User: A phenylalanine on a helix, beside a run of hydrophobic strands, marks this site on the ATP-binding component of a putative Rhodococcus ABC transporter.

The target: MLIARALMPEPKLLLLDEPSTGLDLAAREQLLTALDQVRRENPRLASVLVTHHIEEIPASTTHAILIRRGQVLAQGPIGEVLTSVRISECFEHGIEISAHHGRWAARALASV

The starting 66-residue minibinder: GPLGPRIAAVHFSPEMSEAQRDRFKDAVAEYVAALERAGRLSSRVFNGPEDADDAIEELERRARRQ

Predicted starting complex, target first:
């Protein structure tokens, strides 16, 4: 997928549905950095990235919606939504998450 | 289904009012839920209208089409 081509008509909305699927680590990071830059350079652009991997959330992201079985479990400012408790509830598995400079990491907890 | 839970990582336009932000969130959730029920995952780019209300309406329309 080419983000630059998507921006040529000057859209007001960009939705990326699992755009990192199949990318290696370096390519994924380049895509997310490019999206951060697009958001910074286009302040009027609303955008959404949909993923099931917390590590694929761009640093520029301000809000999150957790969706399970077609229902919203939580939504709001990203730091209030992406907590270990809420992510564990959403994915039905013990998961510890951490954040560094707007980027998120997840680790499964040992089974209890 | 086989796709499991989803995270929608959202960046609002600074020009959106709180009411527009709420409507946008609802439209995104409906769209993602429709994709989940259909078992479809694909990258999509929407060329939305010039203002927030038109962009929200376009997303709502696409959610109904899924």
């Amino acid at each position: 997928m080419l983000i630059a081509r998507a921006l040529m008509p000057e859209p007001k909305l960009l939705l990326l549905d699992e755009p990192s699927t199949g990318l290696d680590l370096a390519a994924r990071e380049q895509l997310l950095t490019a999206l951060d830059q697009v958001r910074r350079e286009n302040p009027r652009l609303a955008s959404v990235l949909v993923t099931h991997h917390i590590e694929e959330i761009p640093a520029s992201t301000t809000h999150a919606i957790l969706i399970r079985r077609g229902q919203v479990l939580a939504q709001g400012p990203i730091g209030e939504v992406l907590t270990s408790v809420r992510i564990s509830e959403c994915f039905e598995h013990g998961i510890e998450i951490s954040a560094h400079h707007g980027r998120w990491a997840a680790r499964a907890l040992a089974s209890v | 289904g086989p796709l499991g839970p989803r995270i929608a990582a959202v960046h609002f336009s600074p020009e959106m009012s709180e009411a527009q932000r709420d409507r946008f969130k609802d439209a995104v959730a409906e769209y993602v839920a429709a994709l989940e029920r259909a078992g479809r995952l694909s990258s999509r780019v929407f060329n939305g209208p010039e203002d927030a209300d038109d962009a929200i309406e376009e997303l709502e329309r696409r959610a109904r089409r899924q």

Model: The binder's first strand pairs with target strands on both sides, near that residue, Phe91. Every structure and binding effect here is inferred by computation, not observed.

User: Binder His11, on that strand, touches target Arg39 and Ser47, while helix residue Val28 meets target Val48 and Ile65. Is His11Asp with Val28Trp favourable?

Model: No, it is predicted to be unfavourable, and no reliable pose emerges. The new charge or the added bulk could be responsible.

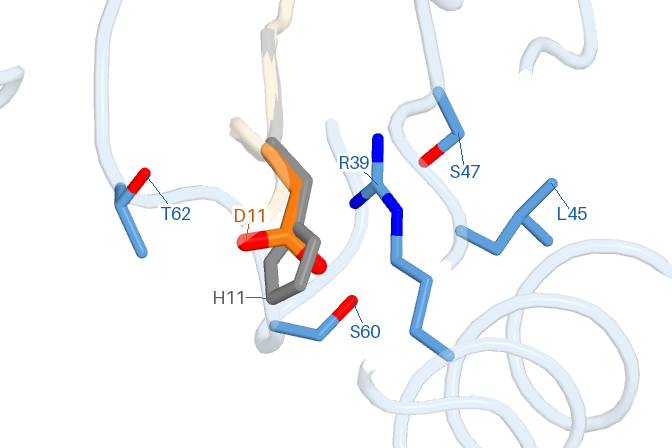
His11Asp near target Arg39 and Ser47, with the old side chain gray, the new orange and target residues blue. The close-ups each come from a single predicted structure, whose polar contacts are dashed; some don't hold up in repeat predictions, and the text doesn't count them.

User: Binder Pro5 rests against target Arg68, Cys90 and Phe91; Arg40 grazes target Asp17. Is binding better or worse after Pro5Met and Arg40Asn?

Model: Neither, it should be similar. Methionine keeps target Phe91 and trades Cys90 for Leu66, perhaps an even exchange.

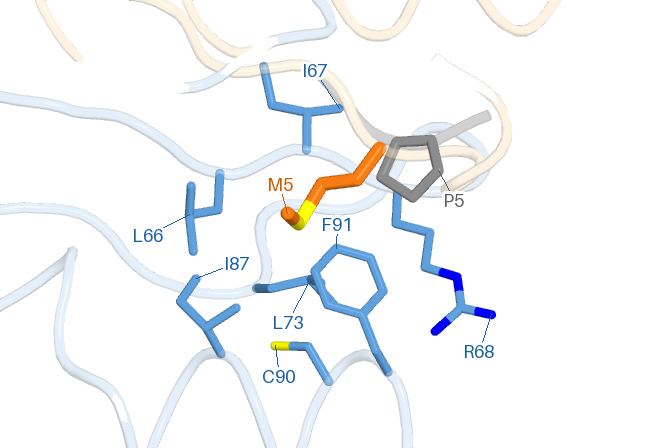
Pro5Met near target Leu66, Arg68 and Phe91.

User: Binder Glu50's backbone hydrogen-bonds to target Lys12. Does Glu50Gln with Pro5Ala do anything?

Model: Not really, the prediction is neutral. Alanine still reaches target Cys90 and Phe91, so this loop seems not to need proline.

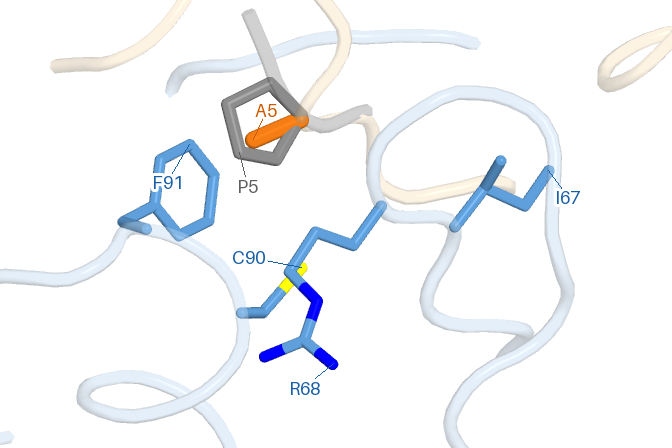
Pro5Ala near target Cys90 and Phe91.

User: Val45, on the binder's second strand, touches target Ala6. Is Val45Thr with His11Leu favourable?

Model: Yes, by prediction, and this mutant replaces the start as the current lead. Leu11 keeps the backbone pairing and adds target Thr62, while Thr45 meets target Leu14 and Leu16. Either could improve the packing.

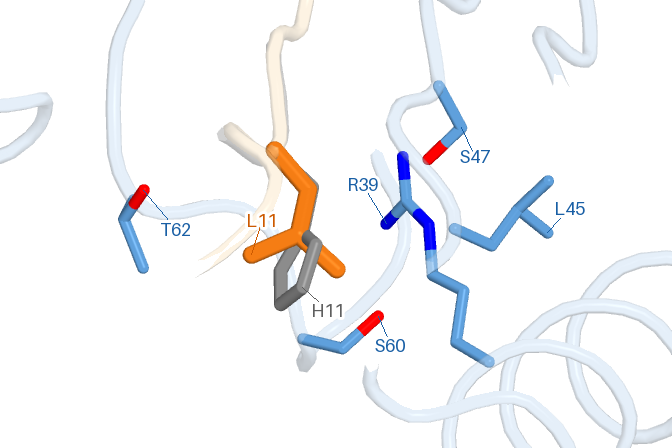
His11Leu near target Arg39, Ser47 and Thr62.

User: Binder Ile7 nestles among target Ile54, Ile57, Leu66 and Phe91; Glu15 forms a salt bridge with target Arg44. Better or worse after Ile7Val and Glu15Ala?

Model: Worse, as modelled. The shorter valine loses target Ile54 and alanine loses the salt bridge, and both losses may matter.

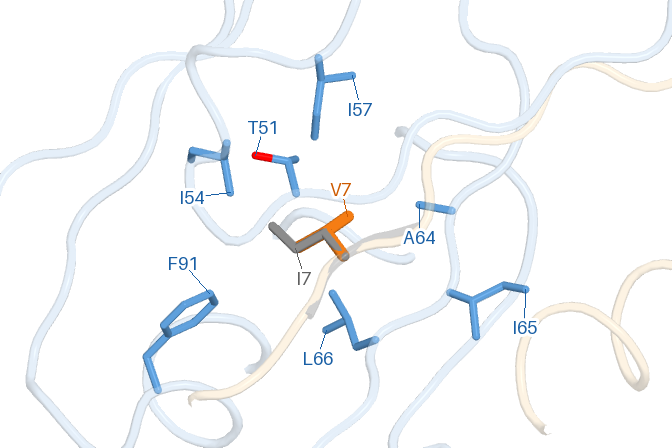
Ile7Val near target Ile54, Ile57 and Phe91.

User: Binder Val10, on the first strand, contacts target Val48, His63 and Ile65. Does Val10Tyr with Ile7Ser affect binding?

Model: Yes, it greatly weakens predicted binding, leaving no dependable pose. Serine probably underfills the hydrophobic pocket, and tyrosine may crowd its neighbours.

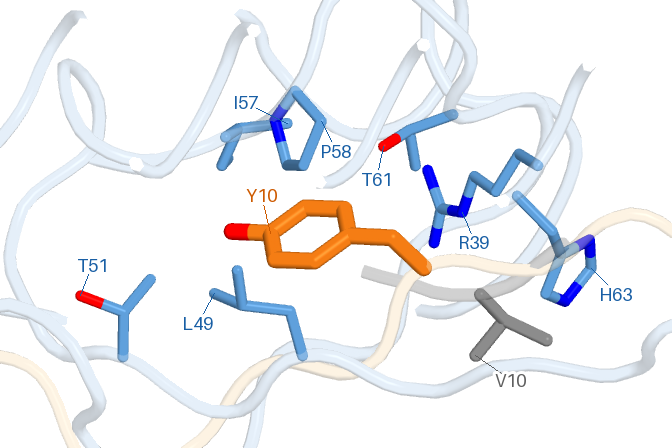
Val10Tyr laid onto the earlier design's pose, near target Thr61 and His63.

User: Binder Phe12 lies against target His63, and binder Arg44 skims target Leu15 and Leu16. Are Phe12Leu and Arg44Leu favourable?

Model: No, they are computed to be unfavourable. Leu12 keeps target His63 and Leu44 settles against target Leu15, so the contacts don't explain the decline.

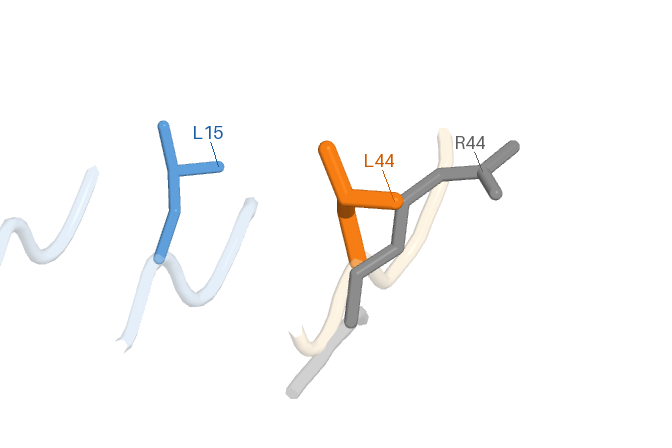
Arg44Leu beside target Leu15.

User: Binder loop residue Ser43 brushes target Asp17, Glu18 and Pro19. Better or worse after Ser43Arg?

Model: Neither, similar binding is expected. Arginine leans on target Pro19 but forms no salt bridge with the nearby acids, which may be why it adds little.

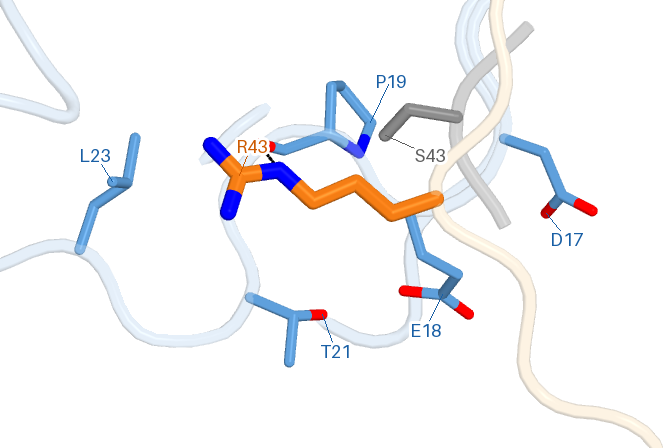
Ser43Arg near target Asp17, Glu18 and Pro19.

User: Binder Ala9, in mid-strand, faces target Ile57 and Thr61. Does Ala9Ile with Pro5Ala change anything?

Model: Yes, predicted binding weakens. Isoleucine adds packing against target Leu49, but binder Val10 loses packing and a backbone bond to target Thr62. Since Pro5Ala seems tolerated, crowding at position 9 is the likelier cause.

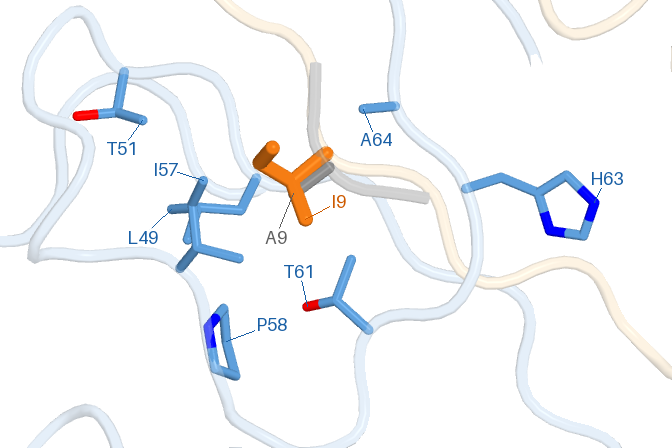
Ala9Ile near target Leu49, Ile57 and Thr61.

User: Binder Leu35 just reaches target Asp17; Phe46 covers target Leu13 and Leu15. Are Leu35Tyr and Phe46Leu favourable?

Model: Neither favourable nor harmful, by prediction. Leu46 covers the same leucines, apparently well enough, and Tyr35 makes no lasting contact.

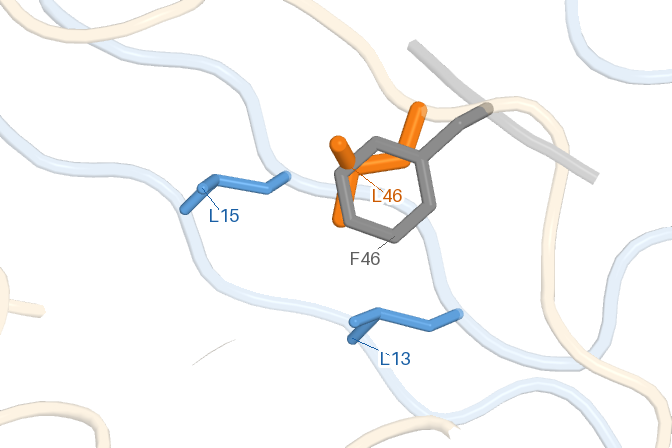
Phe46Leu beside target Leu13 and Leu15.

User: Binder Ile7 also pairs its backbone with target Thr51, and Gly48 grazes target Pro11 through Leu13. Better or worse after Ile7Pro and Gly48Asp?

Model: Far worse, as computed, with no trustworthy pose. Proline lacks an amide hydrogen and probably disrupts strand pairing, though aspartate could also strain the loop.

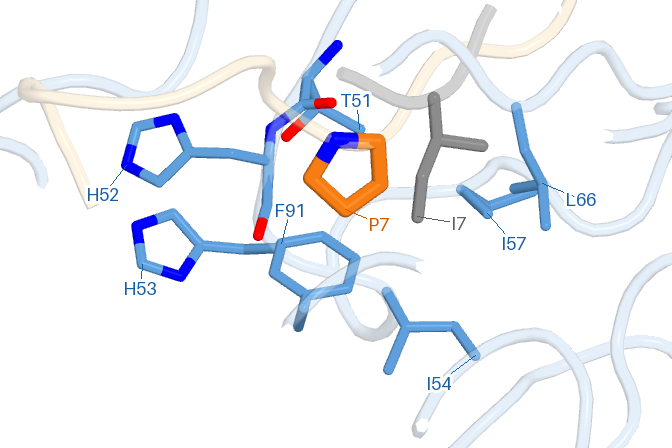
Ile7Pro laid onto the earlier design's pose, near target Thr51 and Ile54.

User: Binder Ala8 pairs with and touches target Ile65. Does Ala8Met do anything?

Model: Yes, it weakens modelled binding. Methionine adds target Val48 and Ile67, but binder Val28 loses target Ile65, and binder Glu36 its bond to target Arg69. The longer side chain may wedge the binder's helix away.

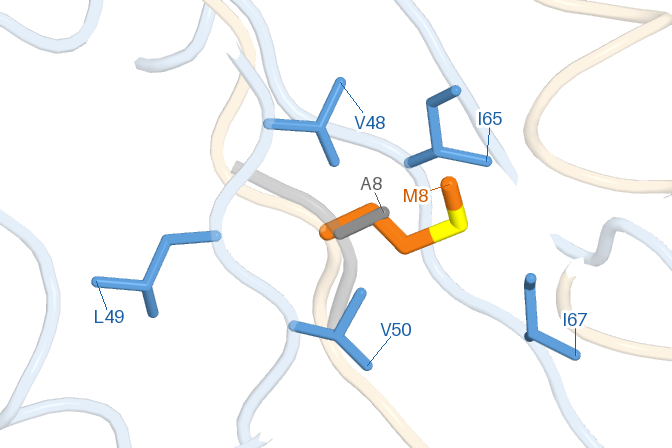
Ala8Met near target Val48, Ile65 and Ile67.

User: Ala29, on that helix, lightly touches target Ile65, Ile67 and Val72. Is Ala29Tyr favourable?

Model: No, the prediction is unfavourable. Tyrosine hydrogen-bonds to target Gly70 and contacts Gln71 and Val72, but binder Ala33 and Glu36 lose contacts with that target turn. The ring seems to gain at its neighbours' expense.

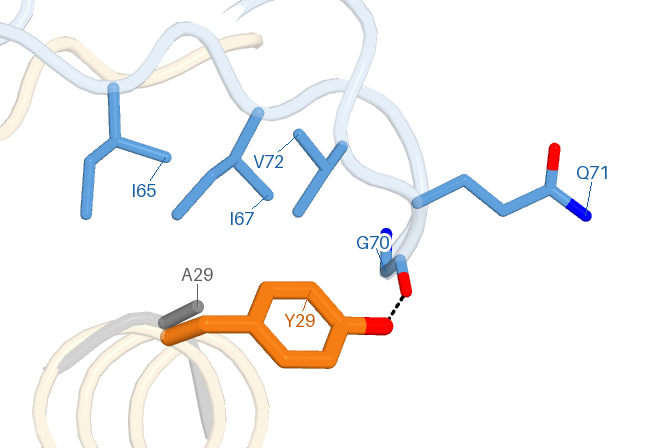
Ala29Tyr near target Gly70, Gln71 and Val72.

User: Binder Leu59 skims target Leu13, and Val10 sits against target Val48, His63 and Ile65. Better or worse after Val10Asp and Leu59Phe?

Model: Much worse in the prediction, and no convincing pose appears. Burying a charge among hydrophobic residues is the likely cost, though Leu59Phe may contribute.

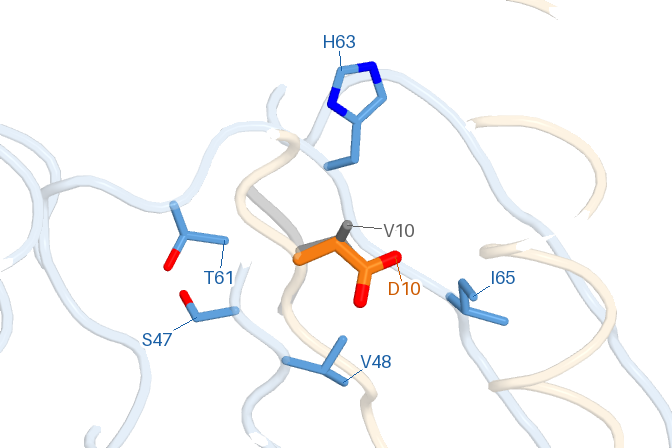
Val10Asp near target Val48, His63 and Ile65.

User: Binder Gly48 and Glu50 lie loosely along target Pro9 through Leu13. Do Gly48Ser and Glu50Asp matter?

Model: Not really, they are predicted to be neutral. Serine hydrogen-bonds to target Leu13's backbone and aspartate touches target Lys12, perhaps only repaying the cost of displacing water.

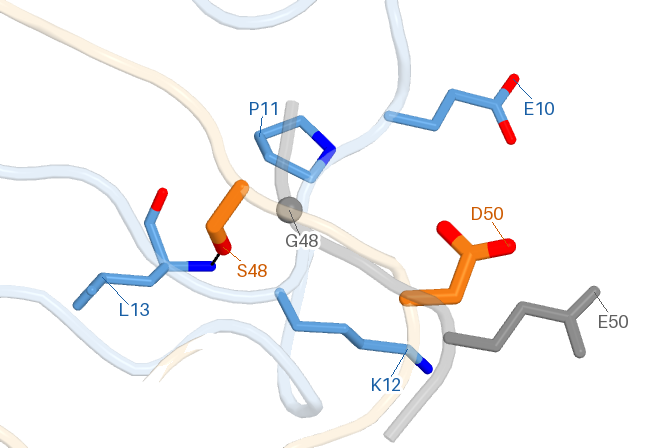
Gly48Ser and Glu50Asp near target Lys12 and Leu13.

User: Binder helix residue Lys25 touches target Gln75, and binder Arg44 still only skims target Leu15 and Leu16. Are Lys25Leu and Arg44Phe favourable?

Model: Yes, the predicted gain is large, and this mutant becomes the current lead. Leu25 adds target His63 and Ile65. Phe44 covers target Leu13 and Leu15 and pairs with Leu15's backbone. Both plausibly bury hydrophobic surface, but their shares can't be separated.

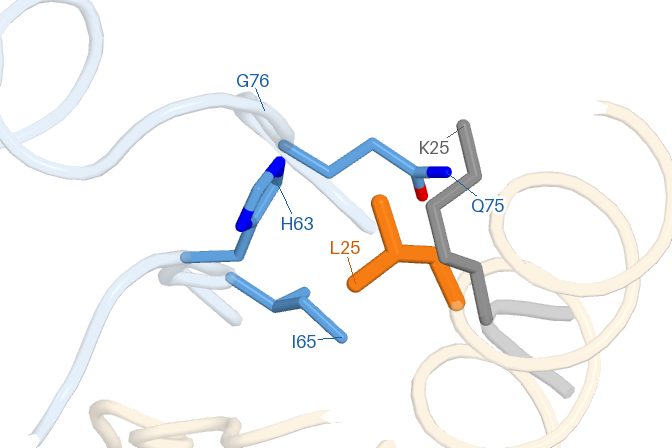
Lys25Leu near target His63, Ile65 and Gln75.

User: Binder Ala9 still faces target Ile57 and Thr61, and Val10 pairs with target Thr62 and His63. Better or worse after Ala9His and Val10Tyr?

Model: Worse, as modelled. Histidine hydrogen-bonds to target Arg39 and tyrosine reaches target Ala46 and Val48, but binder Phe24 and Val28 lose Val48. Bulk on the strand again seems to displace the helix.

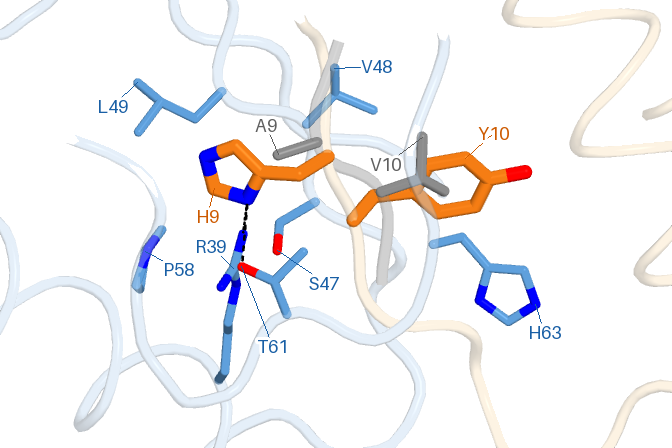
Ala9His and Val10Tyr near target Arg39, Val48 and Leu49.

User: Binder Glu36 touches target Ile67 and hydrogen-bonds to target Gly70's backbone. Does Glu36Leu do anything?

Model: Yes, it strengthens predicted binding and joins the current lead. Leucine gives up the hydrogen bond but keeps target Ile67, which probably prefers a nonpolar neighbour.

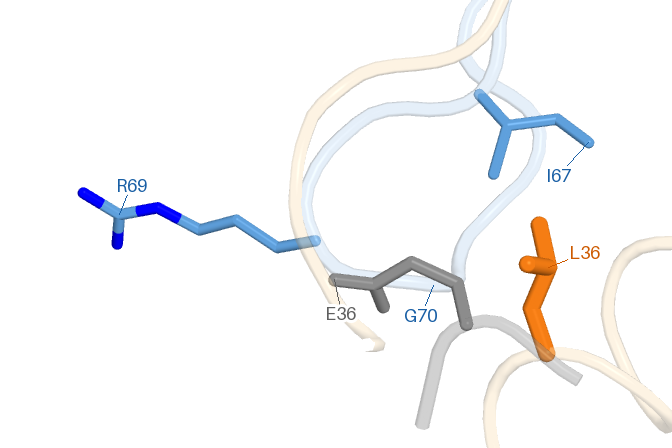
Glu36Leu near target Ile67, Arg69 and Gly70.

User: Which design is best overall?

Model: The one carrying His11Leu, Lys25Leu, Glu36Leu, Arg44Phe and Val45Thr, which is predicted to bind far better than the start.

Its sequence: GPLGPRIAAVLFSPEMSEAQRDRFLDAVAEYVAALLRAGRLSSFTFNGPEDADDAIEELERRARRQ

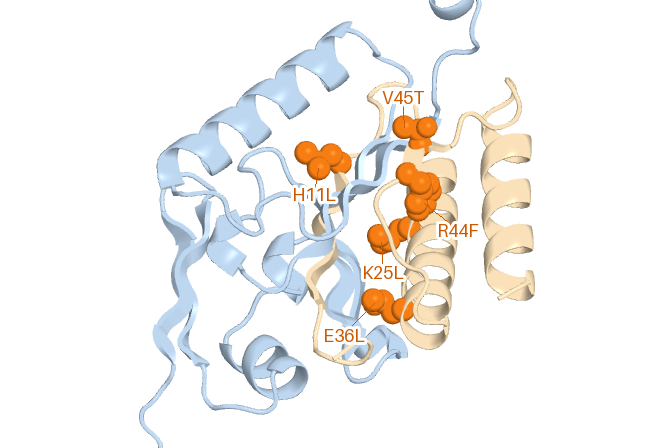
The final complex, with the target pale blue, the binder pale orange and side chains that differ from the start as orange spheres.

User: What does this target want from a binder?

Model: The predictions favour a strand at binder positions 6 to 11, hydrogen-bonded along both edges. Arg6 forms a salt bridge with target Glu18, Ile7 fills the pocket by target Phe91, positions 8 and 9 stay as small as alanine, and position 10 stays compact and hydrophobic.

Around that strand, they favour nonpolar packing: leucine at 36 against target Ile67, and leucine at 25 over target Ile65 together with phenylalanine at 44 over target Leu13 and Leu15. Leucine at 11 and threonine at 45 are likewise supported only as a pair. Loop positions 5, 43 and 50 appear tolerant.

They disfavour mutants that shorten Ile7, put proline or aspartate in the first strand, or add bulk at 8, 9, 10 or 29, where a larger side chain tends to gain contacts while its neighbours lose theirs.